# Nanobody design against an arginyl tRNA synthetase N-terminal domain-containing protein

The target is an arginyl tRNA synthetase N-terminal domain-containing protein from Candidatus Saccharibacteria.

Target sequence: MEQIISQVVKQLFDQDISVQLTRPDPKFGDFATNVALQLAKPLGKNPREIAETIAEKLRKQEEFSEVSVAGPGFINVKLSDQAVLNFLKERANDKARRSNSCN

Starting nanobody, numbered sequentially along the chain: DVQLQESGGGSVQAGGSLTLSCTASGLDVRGYIMGWYRQAPGKERELIATIDSHRFIVYKDSVQGRFIITRDNTGDNTKSTVTLQMNRLKPEDTAVYYCNTFNTRTQEETWGQGTRVTVSS

Modelled complex:
Amino acid sequence: MEQIISQVVKQLFDQDISVQLTRPDPKFGDFATNVALQLAKPLGKNPREIAETIAEKLRKQEEFSEVSVAGPGFINVKLSDQAVLNFLKERANDKARRSNSCN
Amino acid sequence: DVQLQESGGGSVQAGGSLTLSCTASGLDVRGYIMGWYRQAPGKERELIATIDSHRFIVYKDSVQGRFIITRDNTGDNTKSTVTLQMNRLKPEDTAVYYCNTFNTRTQEETWGQGTRVTVSS
């Protein structure tokens, strides 16, 4: 999920950046990120404008059912039902691999 | 509800300095991003500087190096004061400057009434 957003940022701006997610109140979505604010300095652009550009690209991704921009450039995302299922499947598979590879 | 108190501003000649201050009062200011926007006549309001409670700072490119934002919270986290030190002011910095808070948990914004800054040549 962080990697999807990081790849979009790389595609749009050719910037390698570590995306960190926080949890907003559920009515705004599943996760929020301040990545657009982090990009304001290297891009020399308004973070709200950067956020709107990122949000337009994210809305095209099947992983996100809703994407919105708030305040100074926070991006809220809501995962699609399919993305939630895929992430749960990946977490279960990763946990099983760790158990099978016990030291 | 967030309450904002703004102070500072006024008129100065180009090259001068002014300091703006804004105090936000609320139940828990740790989740706030605070900052300043400005609006010149006939233009849209634009972000100038923001600072969060961990002192992560964003500046508009044209003010980077001239404007300095700082922030102090009270120990009980019910008040936060941000200060914008504006140096080497130019006539194009003339605008009404608005203090802004953004609550990252509720995503509510609160705006100050605005402080006029006039920079004459």
């Amino acid at each position: 999920m962080e990697q999807i957003i990081s790849q979009v940022v790389k595609q749009l701006f050719d910037q390698d950046i570590s995306v960190q997610l926080t949890r907003p109140d559920p009515k705004f979505g599943d996760f929020a990120t301040n990545v657009a604010l982090q990009l304001a300095k290297p891009l020399g652009k308004n973070p709200r404008e950067i956020a709107e550009t990122i949000a337009e690209k994210l809305r095209k991704q099947e992983e996100f059912s809703e994407v919105s921009v708030a305040g100074p450039g926070f991006i809220n995302v809501k995962l699609s039902d399919q993305a939630v299922l895929n992430f749960l499947k990946e977490r279960a598979n990763d946990k099983a691999r760790r158990s099978n590879s016990c030291n | 509800d967030v309450q904002l108190q703004e102070s500072g501003g006024g008129s100065v000649q180009a090259g001068g300095s002014l300091t703006l201050s804004c105090t936000a009062s609320g139940l828990d200011v740790r989740g706030y991003i605070m900052g300043w926007y400005r609006q010149a006549p006939g233009k849209e309001r634009e972000l100038i500087a923001t600072i969060d409670s961990h002192r992560f700072i964003v500046y508009k490119d044209s003010v980077q190096g001239r404007f300095i934002i700082t922030r102090d919270n009270t120990g009980d986290n019910t008040k936060s004061t941000v200060t914008l030190q504006m140096n080497r002011l130019k006539p194009e910095d003339t605008a009404v400057y608005y203090c802004n808070t953004f609550n990252t948990r509720t995503q509510e914004e609160t705006w100050g009434q605005g402080t006029r800054v006039t920079v004459s040549s």

All structures and binding effects here are model predictions, with nothing measured in the lab.

## 1. Position 33

Replacing I with Y at position 33, in CDR1, makes the binder stick far more tightly in the prediction. I33 packs against target P72 and F74. Y33 keeps F74, trades P72 for L37 and hydrogen-bonds to target N34, so a ring with a polar tip seems to suit this partly greasy, partly polar site. Elsewhere, binder R105 gains a salt bridge to target D25, and binder L47 loses target P72. This candidate becomes the parent, the design on which further replacements are made.

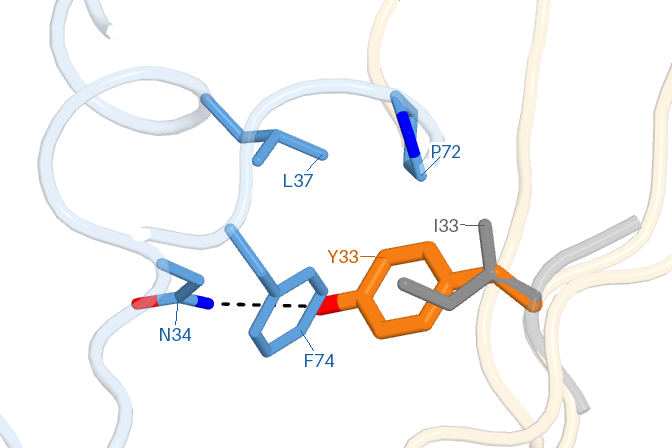
I to Y at position 33 beside target N34, L37, P72 and F74, with the old side chain gray, the new one orange and target residues blue. Each close-up shows one of several predicted models, with close polar atoms joined by dashes; some don't hold up in repeat predictions, and the text doesn't count them.

## 2. Positions 33 and 105

Y to D at position 33, with R to L at position 105 in CDR3: predicted binding deteriorates sharply. The model cannot place this candidate with confidence. D puts a charge where a ring meets target L37 and F74, and L cannot form the salt bridge to target D25, so either could be responsible. The parent stays.

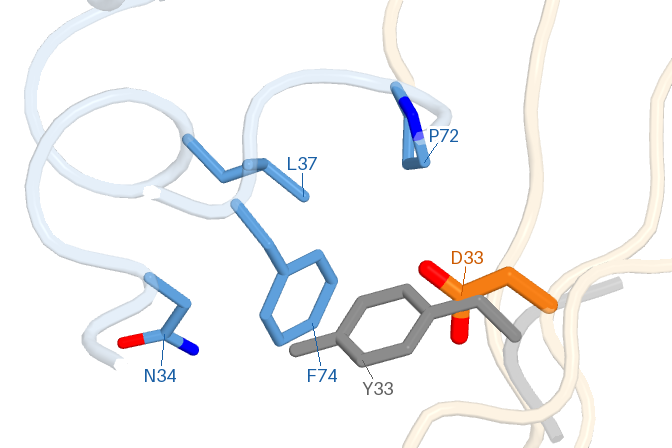
Y to D at position 33, with target N34, L37, P72 and F74.

## 3. Positions 33 and 56

With Y to H at position 33 and F to L at position 56 installed, the binder is predicted to be inferior. H33 sits against target P72 and F74, missing N34 and L37. In CDR2, L56 keeps the contacts with target L37 and Q38, while binder V58 picks up target A40. The lost hydrogen bond is a plausible cause, though the smaller L may also matter. Neither replacement is kept.

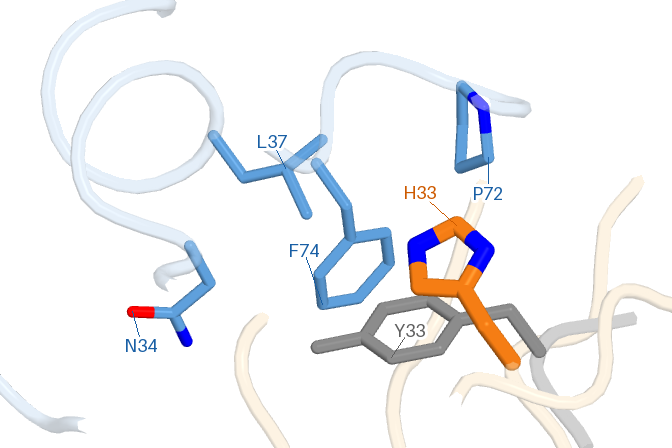
Y to H at position 33, with target N34, L37, P72 and F74.

## 4. Position 107

It would seem that Q to Y at position 107, in CDR3, leaves predicted affinity much lower. Q107 rests on target F28 and hydrogen-bonds to N76. Y107 does both and adds packing against target A70 and N76, so the contacts do not explain the drop. Q107 stays.

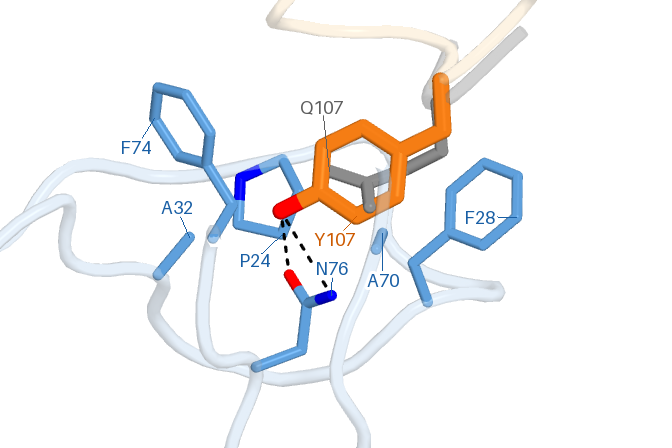
Q to Y at position 107, with target F28, A70 and N76.

## 5. Positions 33 and 102

Grafting Y to F at position 33 and F to L at position 102 onto the parent greatly loosens its modelled grip. No reliable pose emerges. F33 lacks the hydroxyl for bonding to target N34, and L102 removes the CDR3 ring that covers target A70, G71, P72 and F74. The two effects cannot be separated, and both replacements are dropped.

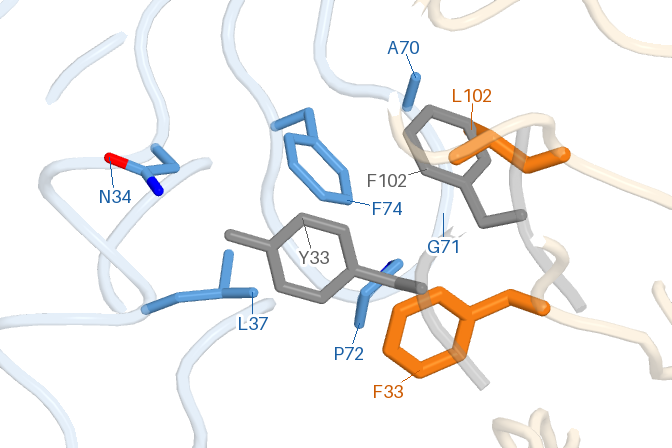
Y to F at position 33 and F to L at position 102, with target N34, L37, A70, G71, P72 and F74.

## 6. Positions 104 and 106

Put simply, T to I at position 104 and T to S at position 106 together tighten predicted binding. Both lie in CDR3. I104 meets target F74 as T104 does, while S106, like T106, only grazes target D25 and F28. A fully nonpolar side chain may suit the F74 ring better, but neither replacement is tested alone here. This candidate is the new parent.

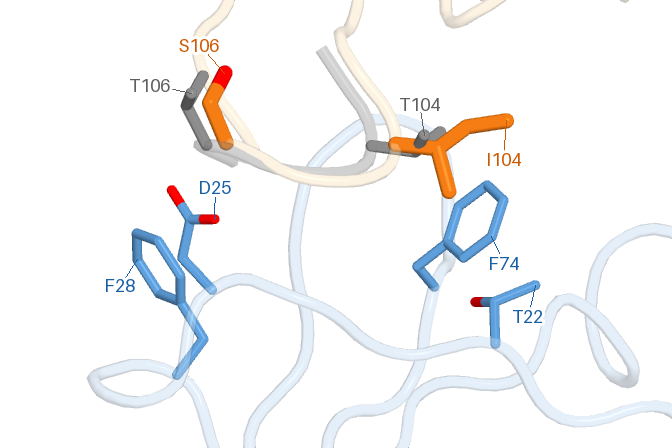
T to I at position 104 and T to S at position 106, with target T22, D25, F28 and F74.

## 7. Positions 102 and 109

F to L at position 102, with E to S at position 109: computed binding falls far below the parent's. The binder's placement becomes uncertain. Its CDR3 residue E109 only brushes target G71, whereas F102 spans four target residues, making the lost ring the likelier cause. The parent is unchanged.

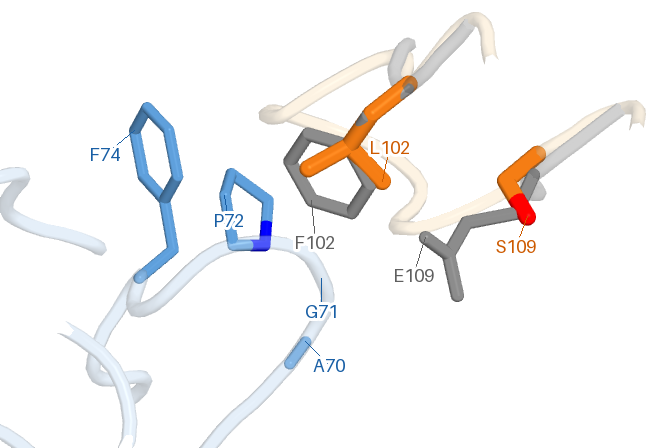
F to L at position 102 and E to S at position 109, laid onto the parent's pose near target A70, G71, P72 and F74.

## 8. Positions 102 and 107

With F to Y at position 102 and Q to T at position 107 installed, the model expects a far inferior binder. It finds no convincing pose. The added hydroxyl may fit poorly on the nonpolar patch around target P72, or T107 may be too short to reach target N76. Neither goes forward.

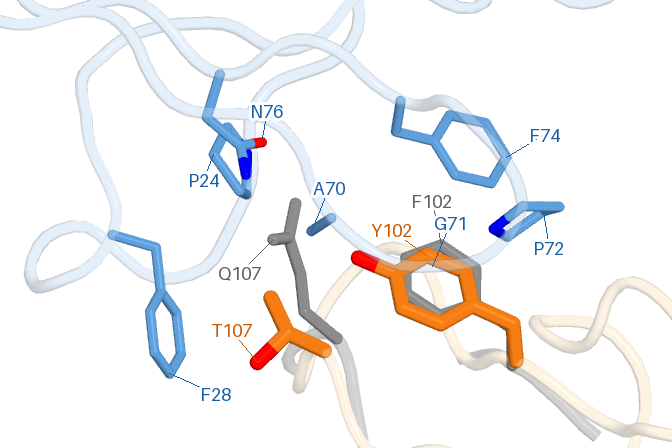
F to Y at position 102 and Q to T at position 107, with target F28, A70, P72, F74 and N76.

## 9. Position 56

F to Q at position 56 appears to leave computed affinity much lower. F56 lies against target L37 and Q38, but Q56 makes no lasting contact, and framework residue D61 of the binder loses target G44. This helical patch seems to need a hydrophobic partner. F56 stays.

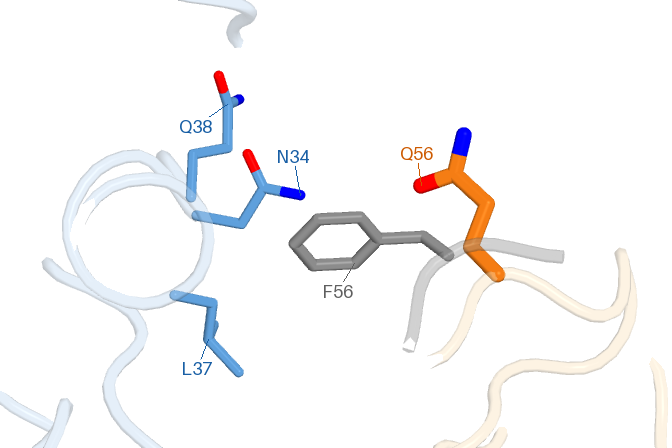
F to Q at position 56, with target N34, L37 and Q38.

## 10. Positions 103 and 105

Grafting N to H at position 103 and R to Y at position 105 onto the parent leaves its predicted grip about the same. CDR3 position 103 has no stable target contact either way. In this parent, R105 hydrogen-bonds to the backbone of target R23. Y105 loses that bond but keeps the backbone-to-backbone bond with target D25, which needs no particular side chain. The parent stays.

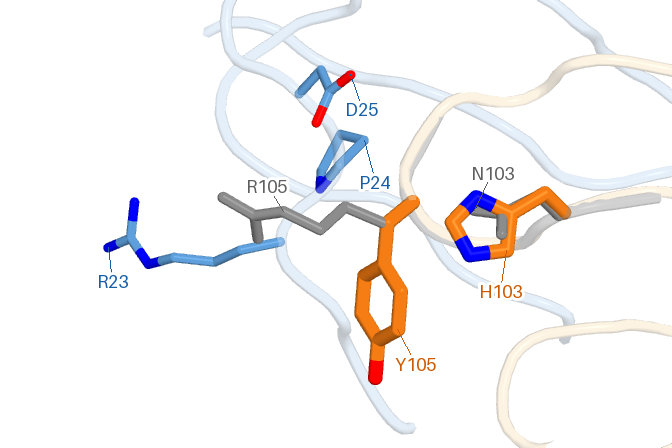
N to H at position 103 and R to Y at position 105, with target R23, P24 and D25.

## 11. Position 106

S to I at position 106 makes the modelled binder stick less tightly. Both residues merely skim target D25 and F28, so the contacts offer no explanation. A bulky, branched side chain may suit the CDR3 loop less well. S106 is retained.

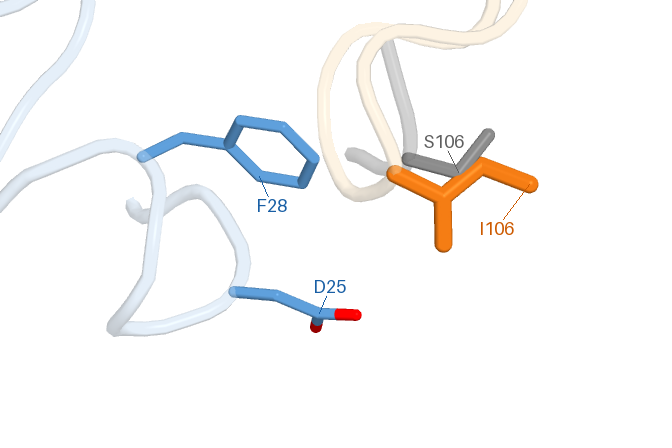
S to I at position 106, with target D25 and F28.

## 12. Position 33

Y to H at position 33, this time alone: predicted binding deteriorates greatly. H33 again lies on target P72 and F74 and loses N34 and L37, while binder I104 gains target T22. Histidine can form hydrogen bonds but is probably too short to make this one. Y33 stays.

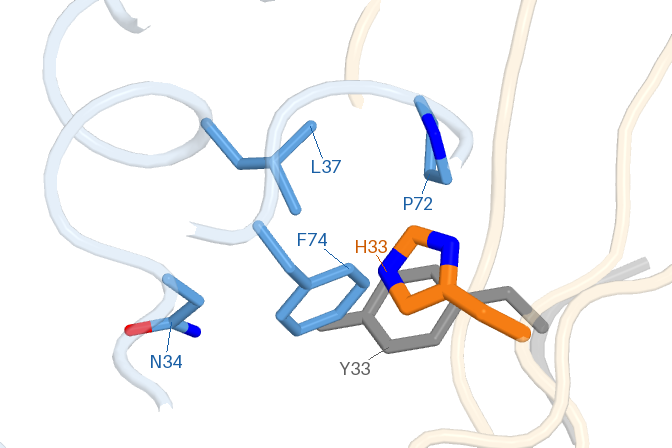
Y to H at position 33, with target N34, L37, P72 and F74.

## 13. Positions 33 and 56

With Y to R at position 33 and F to R at position 56 installed, the binder is expected to be much weaker. The model settles on no dependable pose. Two rings that contact target L37 give way to flexible, charged chains, probably a poor match for that nonpolar surface. Both are discarded.

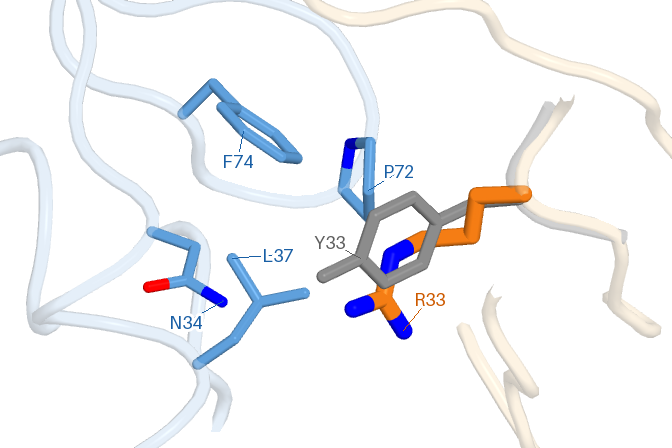
Y to R at position 33, laid onto the parent's pose near target N34, L37, P72 and F74.

## 14. Position 33

It would seem that Y to W at position 33 lowers predicted affinity. W33 preserves the packing against target L37 and F74 but lacks the hydrogen bond to N34. This suggests the bond matters beyond aromatic packing, although the larger ring could also carry a cost. Y33 stays.

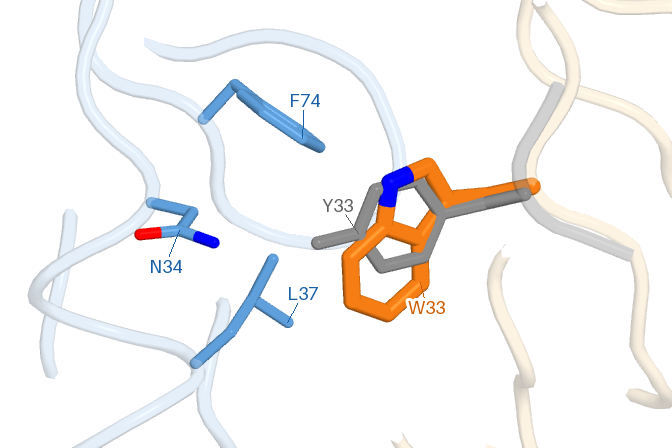
Y to W at position 33, with target N34, L37 and F74.

## 15. Positions 102 and 107

Grafting F to I at position 102 and Q to W at position 107 onto the parent severely weakens its computed grip. No trustworthy pose results. I102 offers no flat ring to target G71 and P72, and W107 may be too bulky beside target F28 and N76. Either could account for the loss, and neither is kept.

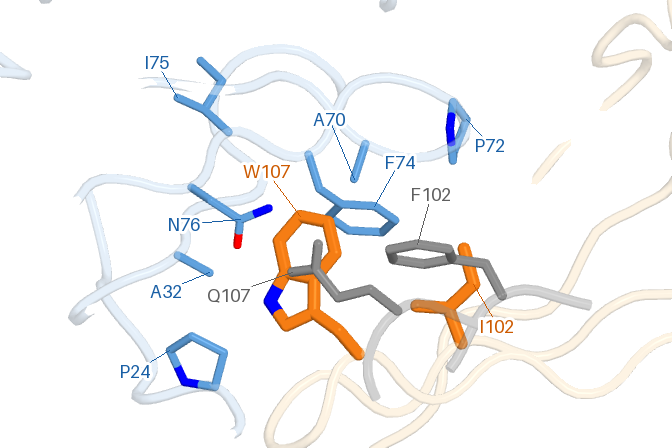
F to I at position 102 and Q to W at position 107, with target A70, P72, F74 and N76.

## 16. Positions 33 and 106

Put simply, Y to I at position 33 and S to T at position 106 make predicted binding weaker. Both restore starting residues. I33 returns to target P72 and F74, giving up N34 and L37, and binder L47 loses target P47. T106 remains at the fringe of the interface. Given candidate 1, position 33 is the likelier cause. The parent stands.

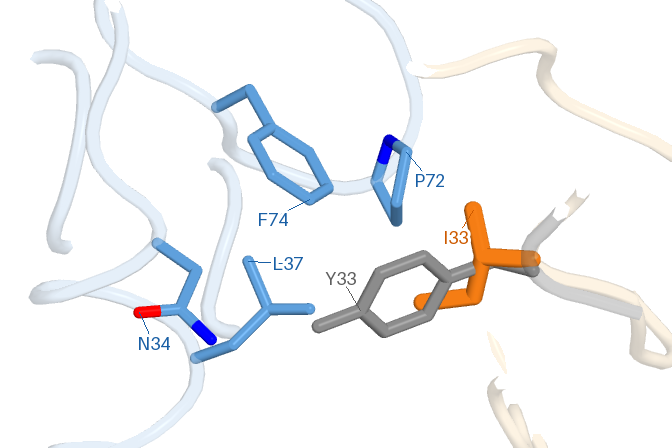
Y to I at position 33, with target N34, L37, P72 and F74.

## 17. Position 104

I to V at position 104: modelled binding holds roughly steady. Both side chains touch target F74, so the extra carbon of isoleucine seems to add little. The parent keeps I104.

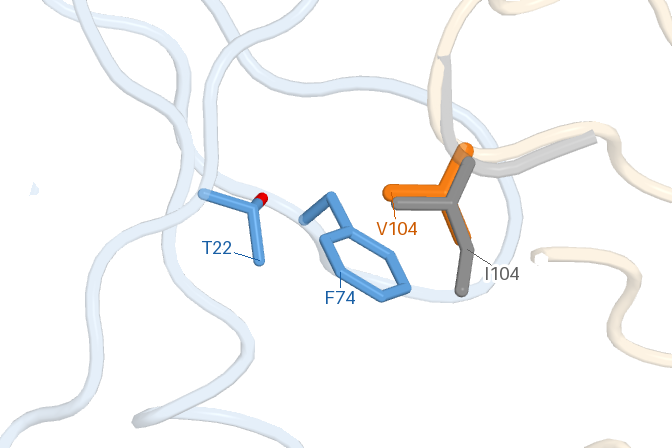
I to V at position 104, with target T22 and F74.

## 18. Positions 31 and 105

With G to R at position 31 and R to Y at position 105 installed, the binder is predicted to be superior. Y105 gives up the bond to target R23, keeps the backbone bond to D25 and now packs on P24 and D25. Binder E109 also settles against target G71. CDR1 position 31 has no persistent target contact before or after. Since Y105 brings no clear gain in candidate 10, R31 may help indirectly, but neither replacement is isolated. Both are carried forward.

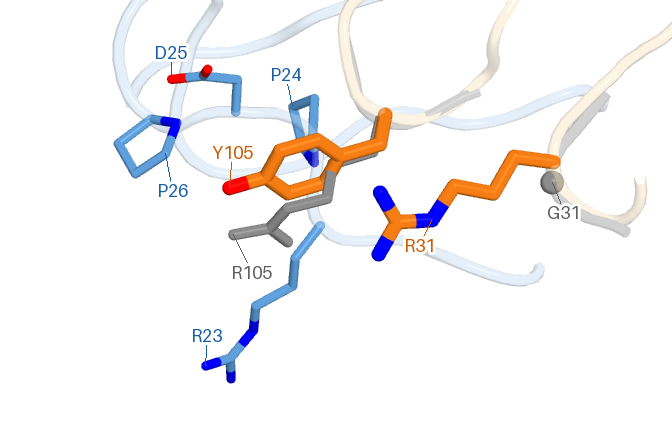
G to R at position 31 and R to Y at position 105, with target R23, P24, D25 and P26.

## The resulting design

Candidate 18 is the best overall, with a confidently modelled interface and predicted binding far better than the start's. It differs from the start at R31, Y33, I104, Y105 and S106.

Final sequence: DVQLQESGGGSVQAGGSLTLSCTASGLDVRRYYMGWYRQAPGKERELIATIDSHRFIVYKDSVQGRFIITRDNTGDNTKSTVTLQMNRLKPEDTAVYYCNTFNIYSQEETWGQGTRVTVSS

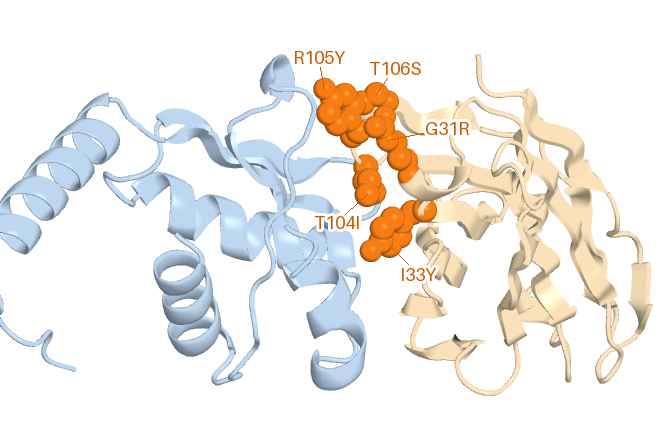
The whole final complex, with the target pale blue, the binder pale orange and side chains that differ from the start as orange spheres.

## What the predictions favor

The predictions favor Y at binder position 33, where it both packs on target L37 and F74 and hydrogen-bonds to N34. I, H and W all fare worse there. They also favor a hydrophobic residue at binder position 56, with F the best seen against target L37 and Q38. Binder F102 covers target A70, G71, P72 and F74, and every candidate that changes it fares far worse, though each carries a second replacement.

Elsewhere in CDR3, the model prefers I or V at position 104 against target F74, small S at 106, and Q at 107 for target F28 and N76. Position 105 bonds to target D25 through its backbone and accepts R or Y, with Y doing best alongside binder R31. Binder L47, V58 and E109 complete the interface at target P47, L37 and G71, respectively.

The replacements to avoid, on these predictions, are polar or charged residues at binder position 56, charges at 33, loss of F102, and added bulk at 106 or 107, even when it brings more contacts.